# A minibinder against the restriction endonuclease HpaII

The target was the restriction endonuclease HpaII from Bacteroidota, possibly a single domain of that DNA-cutting enzyme. The site combined a strand edge with neighbouring loops and helices, offering hydrophobic and charged side chains.

Target sequence: MLTGNIGEWSEPYALLKLIVDKKLHLGEENFKKVEDVFYPILKIIRNEKDRNVSFSYEDELIIITDGKLLLKIPIYEFIENTKLCLNEIKAKKKSKGAFSIPQIEIFLNSFSINTLKAKSKLKNDITIQIEDPNSFLMPTLGFSVKSQLGRPATLVNASGATNFTFLIKGNYLDESIILKINDAKEFSEKIEIIKNSGASLEFEKVDNEVFVTNLQTVDFNFSKILAEVILMFYTNNISSENTIPKFITKIEEINPIGYNLSINSKMYEMMMKKFLTDYALGMRAAEVWTRDYQATGGYLIVKDDGELICYHFYFTKNFENYLYQNTKLETGDPKKHNFGKIYEENGKQKIKLNLQIRFIK

Starting minibinder, 85 residues: MDDDDAAIVRAARLLRRRDDKDFRRLFRAFIRAVSGGGDPEALRKFRKELVKVFRKRDKDDDDKEVFEILEYVLARRYGIYIEFI

The starting binder met the site mainly through its third helix and C-terminal strand. All structures, and all verdicts on binding, were computed rather than measured. Each variant was built on, and compared with, the working design, the best one up to that point. Swapped residues always belonged to the binder.

## 1. Positions 3 and 81

With glutamate in place of both Asp3 and Tyr81, the binder was predicted to bind more weakly than the starting design. Position 3 made no lasting contact with the target either way. On the strand, Glu81 kept the backbone hydrogen bond to the target's Lys72 and added a salt bridge to it, but lost the tyrosine's contact with the target's Leu70. An exposed charge pair may have been poor compensation. The binder's Arg47 and Arg57 also lost contact with the target's Leu71 and Lys68, respectively.

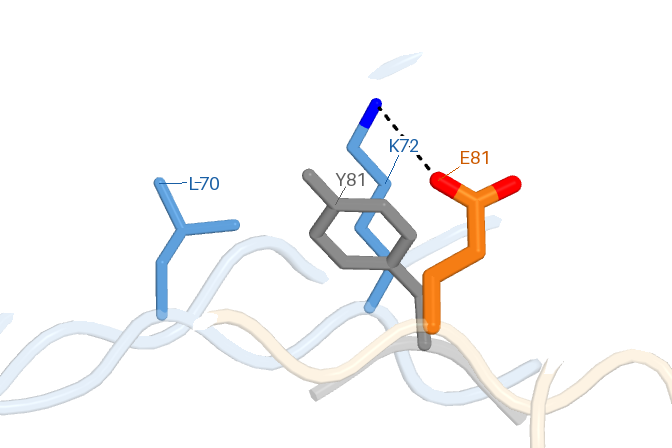
Glutamate in place of Tyr81 near Leu70 and Lys72, with the old side chain gray, the new one orange and target residues blue. In every panel, a dashed line is a polar contact in that particular model; the discussion ignores those that don't recur across predictions.

## 2. Positions 47 and 81

The binder bearing asparagine in place of Arg47 and methionine in place of Tyr81 was expected to stick far worse, and could not be placed reliably. From the third helix, Arg47 had lain against the target's Leu71 and Ile73, formed a salt bridge with Glu77 and hydrogen-bonded to Ser110. Short, neutral asparagine probably could not do all this, though the methionine may have contributed.

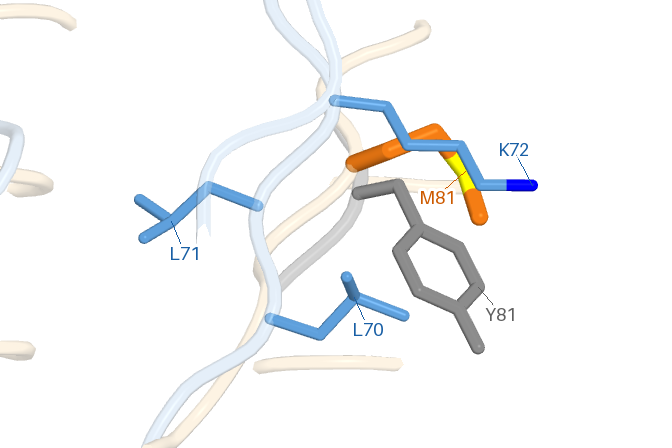
Methionine in place of Tyr81, overlaid on the earlier pose, near the target's Leu70, Leu71 and Lys72.

## 3. Positions 81 and 85

Aspartate in place of Tyr81 and leucine in place of Ile85 greatly destabilized the modelled complex, leaving its arrangement uncertain. Both original residues had formed backbone hydrogen bonds with the target, at Lys72 and Lys68 respectively. Aspartate generally suits strands poorly and may have disturbed this pairing.

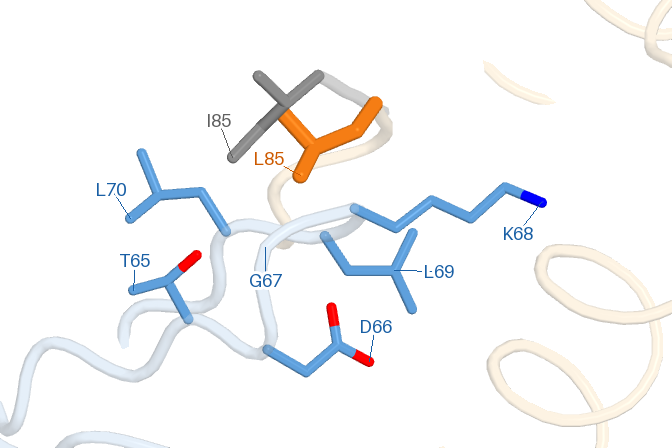
Leucine in place of Ile85, overlaid on the earlier pose, beside target residues Thr65 through Leu70.

## 4. Positions 55 and 80

With lysine in place of Arg55 and histidine in place of Ile80, predicted binding was far weaker, and no dependable placement emerged. Helical Arg55 had formed salt bridges with the target's Asp50 and Asp66, whereas Ile80, in a loop, only grazed the target's Lys72. Lysine kept the charge but lacked arginine's broad hydrogen-bonding head, one possible cause.

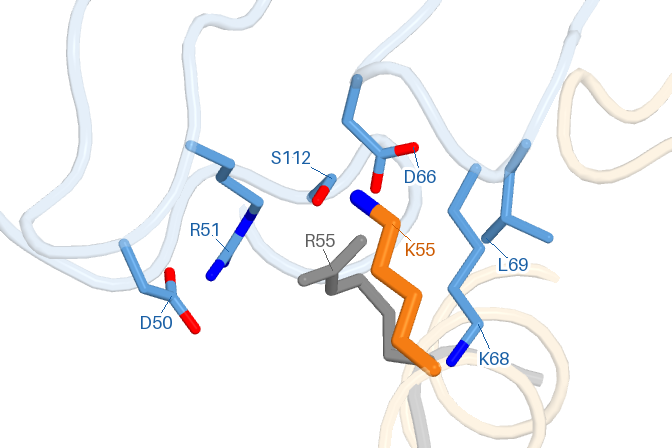
Lysine in place of Arg55, overlaid on the earlier pose, near the target's Asp50, Arg51, Asp66 and Leu69.

## 5. Positions 44 and 51

The binder bearing tryptophan in place of Arg44 and leucine in place of Val51 was predicted to stick far worse, with no trustworthy binding mode. Arg44 had paired with the target's Glu77 and Glu80, and Val51 had rested against its Leu69 and Ser112. Either larger side chain could have crowded the helix face.

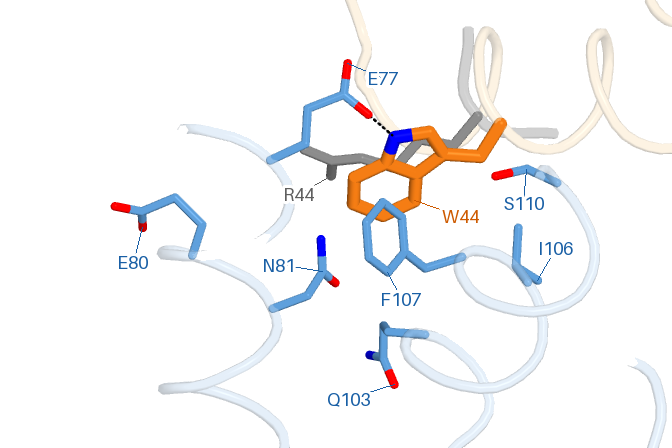
Tryptophan in place of Arg44, near the target's Glu77, Glu80, Ile106 and Phe107.

## 6. Positions 44 and 80

Glutamate in place of Arg44 and threonine in place of Ile80 strongly destabilized the computed complex, whose geometry became unreliable. Reversing the charge beside the target's Glu77 and Glu80 plausibly turned attraction into repulsion, although the threonine's part was unknown. The starting design remained the working design.

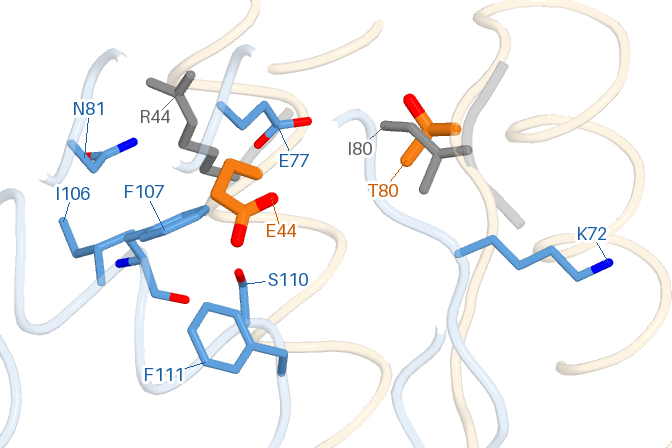
Glutamate in place of Arg44 and threonine in place of Ile80, overlaid on the earlier pose, near the target's Lys72, Glu77 and Phe107.

## 7. Positions 44 and 85

With phenylalanine in place of Arg44 and leucine in place of Ile85, the binder was predicted to bind more strongly. Phe44 gave up the salt bridges and settled against the target's Asn81, Ile106 and Phe107, a largely hydrophobic patch suited to an aromatic ring. Leu85 kept the isoleucine's contacts and also reached the target's Gly67. Nearby, the binder's Arg47 gained a hydrogen bond to the backbone of the target's Ser110.

Both swaps were carried forward, with their shares of the gain unresolved. Leucine's acceptance here pointed to Asp81 as the likelier problem in variant 3.

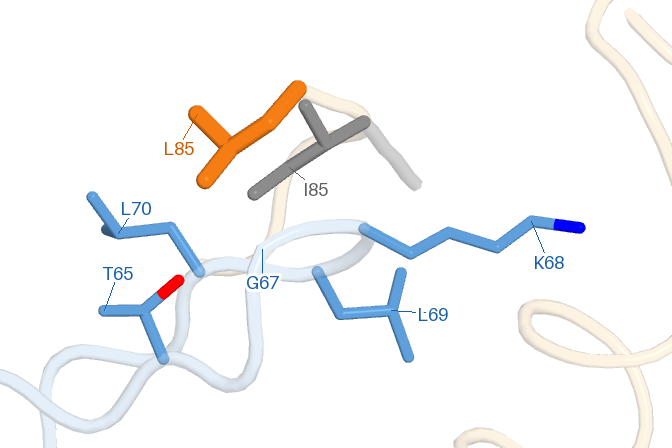
Leucine in place of Ile85, beside the target's Thr65, Gly67, Lys68, Leu69 and Leu70.

## 8. Positions 43 and 48

The binder bearing isoleucine in place of Leu43 and glutamate in place of Lys48 was expected to stick worse than the working design. Position 43 lost its marginal contact with the target's Glu77, while Glu48 still touched the target's Asn109. Arg47 lost its newly gained hydrogen bond, and the binder's Lys45 left the target's Ile106. The helix may have shifted, but the contacts did not reveal which swap was responsible.

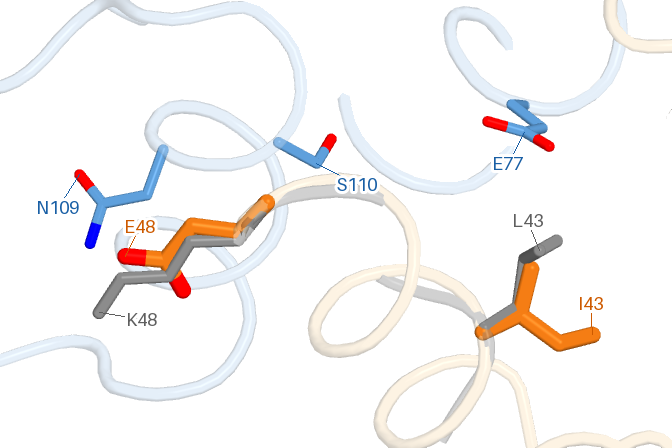
Glutamate in place of Lys48 and isoleucine in place of Leu43, near the target's Glu77, Asn109 and Ser110.

## 9. Positions 55 and 83

Tyrosine in place of Arg55 and aspartate in place of Glu83 greatly destabilized the predicted complex, and the binder's position became uncertain. Tyrosine could not reproduce the salt bridge to the target's Asp66. Aspartate may also have unsettled the strand where Glu83 had hydrogen-bonded to the backbone of the target's Leu70.

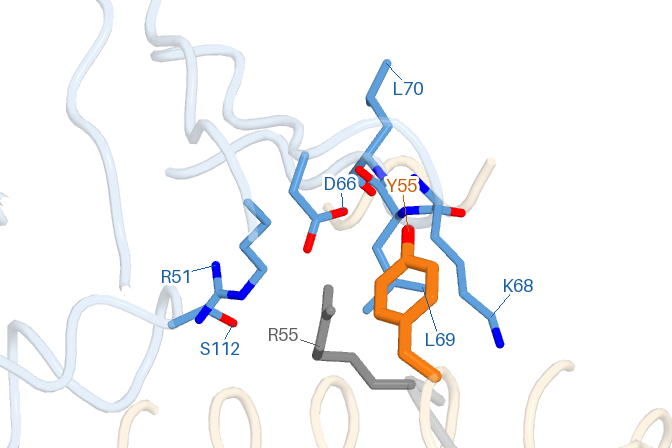
Tyrosine in place of Arg55, overlaid on the earlier pose, near the target's Arg51, Asp66, Lys68 and Leu69.

## 10. Positions 81 and 83

With threonine in place of Tyr81 and glutamine in place of Glu83, modelled binding was stronger, and both swaps were kept. The backbone hydrogen bonds to the target's Lys72 and Leu70 survived, while position 81 lost contact with the target's Leu61 and position 83 lay less closely against Leu70. The contacts therefore did not explain the gain. Threonine favors strands more than glutamate, methionine or aspartate does, so it may have preserved the pairing without needing a ring.

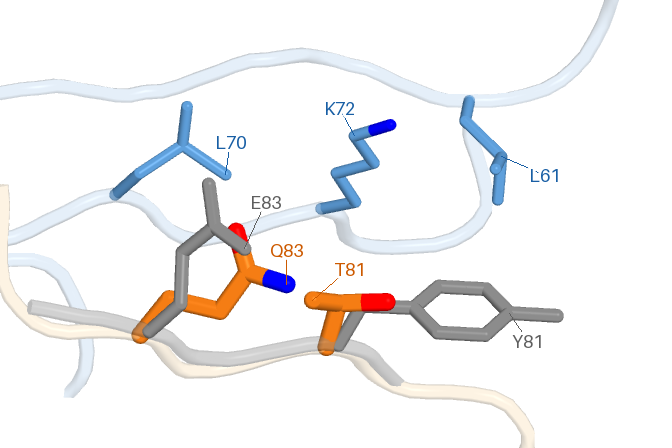
Threonine in place of Tyr81 and glutamine in place of Glu83, near the target's Leu61, Leu70 and Lys72.

## 11. Positions 41 and 48

The binder bearing methionine in place of Glu41 and alanine in place of Lys48 was predicted to stick better, and became the working design. Glu41 had made no persistent contact, whereas Met41 reached the target's Pro102, Gln103 and Ile106, extending the hydrophobic contact beside Phe44. Ala48 touched the target's Ser110 as well as Asn109, and its small size perhaps let the helix sit closer. Either swap could have driven the gain, which came despite the binder's Asp58 losing its salt bridge to the target's Lys68.

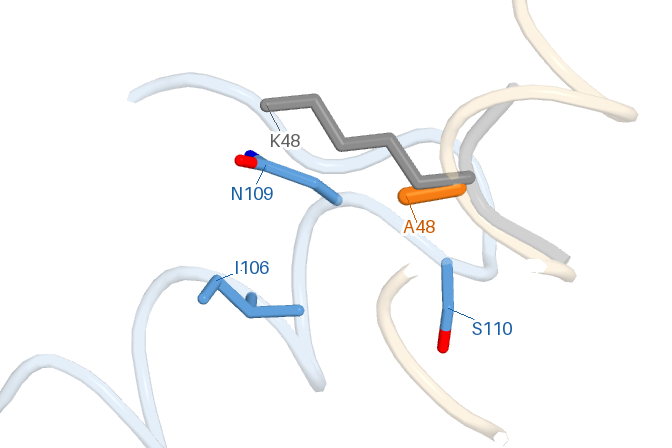
Alanine in place of Lys48, near the target's Ile106, Asn109 and Ser110.

## 12. Positions 47 and 80

Methionine in place of Arg47 and phenylalanine in place of Ile80 destabilized the modelled complex. Met47 still touched the target's Leu71 and Ser110, but lost Ile73, the Glu77 salt bridge and the hydrogen bonds to Ser110. Phe80 made fuller contact with the target's Ile73, Pro74 and Glu77, while the binder's Phe44 withdrew from Asn81, Gln103 and Ile106. The added hydrophobic contact apparently could not offset these losses.

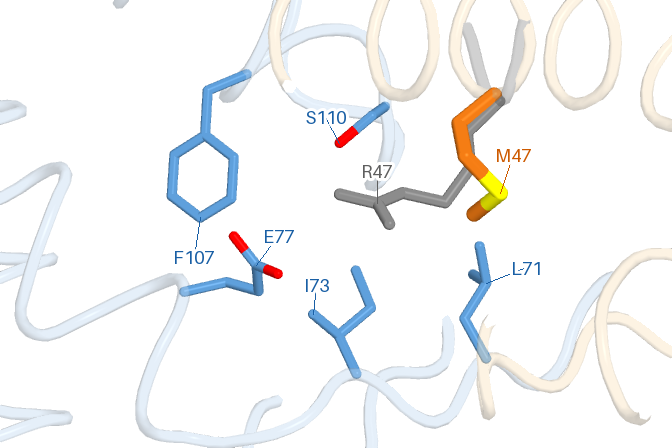
Methionine in place of Arg47, near the target's Leu71, Ile73, Glu77, Phe107 and Ser110.

## 13. Positions 54 and 83

With tyrosine in place of Phe54 and valine in place of Gln83, predicted binding was about as strong as the working design's, and neither swap was kept. On the helix, Tyr54 lay against the target's Leu69 as phenylalanine had. Val83 retained the backbone hydrogen bond to the target's Leu70 with less packing, suggesting that the backbone mattered most there.

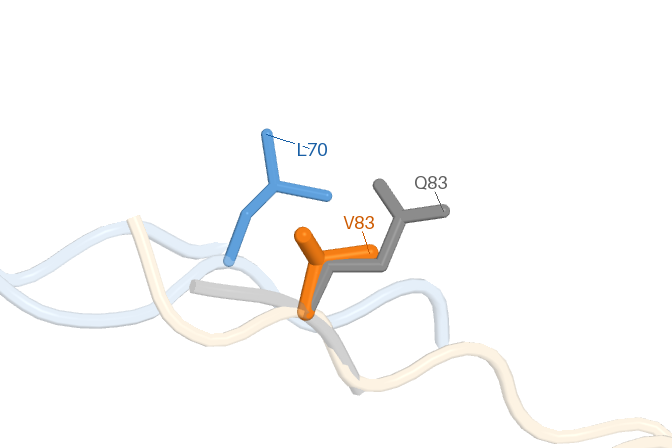
Valine in place of Gln83, beside the target's Leu70.

## The best design and the target's preferences

Variant 11 was the best overall, carrying Met41, Phe44, Ala48, Thr81, Gln83 and Leu85. It was predicted to bind far better than the start, through a confidently modelled interface.

Final sequence: MDDDDAAIVRAARLLRRRDDKDFRRLFRAFIRAVSGGGDPMALFKFRAELVKVFRKRDKDDDDKEVFEILEYVLARRYGITIQFL

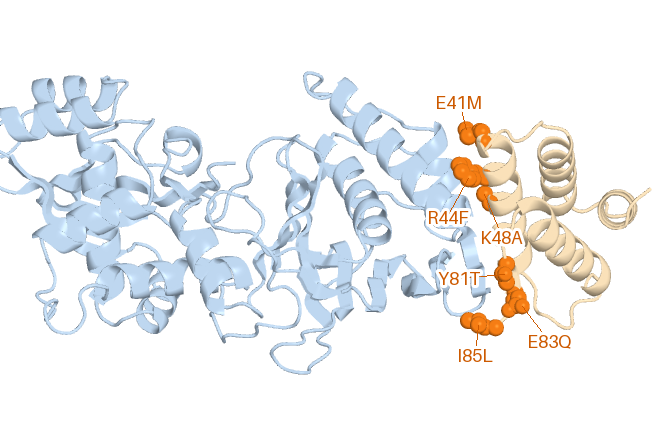
The final complex, with the target pale blue, the binder pale orange and side chains that differ from the start as orange spheres.

Because swaps came in pairs, preferences at single positions remained inferences. On the binder's helix, the predictions favored hydrophobic Met41 and Phe44 around the target's Ile106, a small residue at 48 and an aromatic ring at 54 against the target's Leu69. They also favored keeping Arg47, for the target's Glu77 and Ser110, and Arg55, for its Asp66. At the C-terminus, they favored backbone pairing with the target's Lys72, Leu70 and Lys68, supported by threonine at 81, a neutral residue at 83 and leucine at 85.

The changes to avoid, judging by the predictions, were replacing Arg47 or Arg55, putting acidic residues at 44, 48 or 81, placing aspartate at 83, and adding bulk at 44 and 51 together.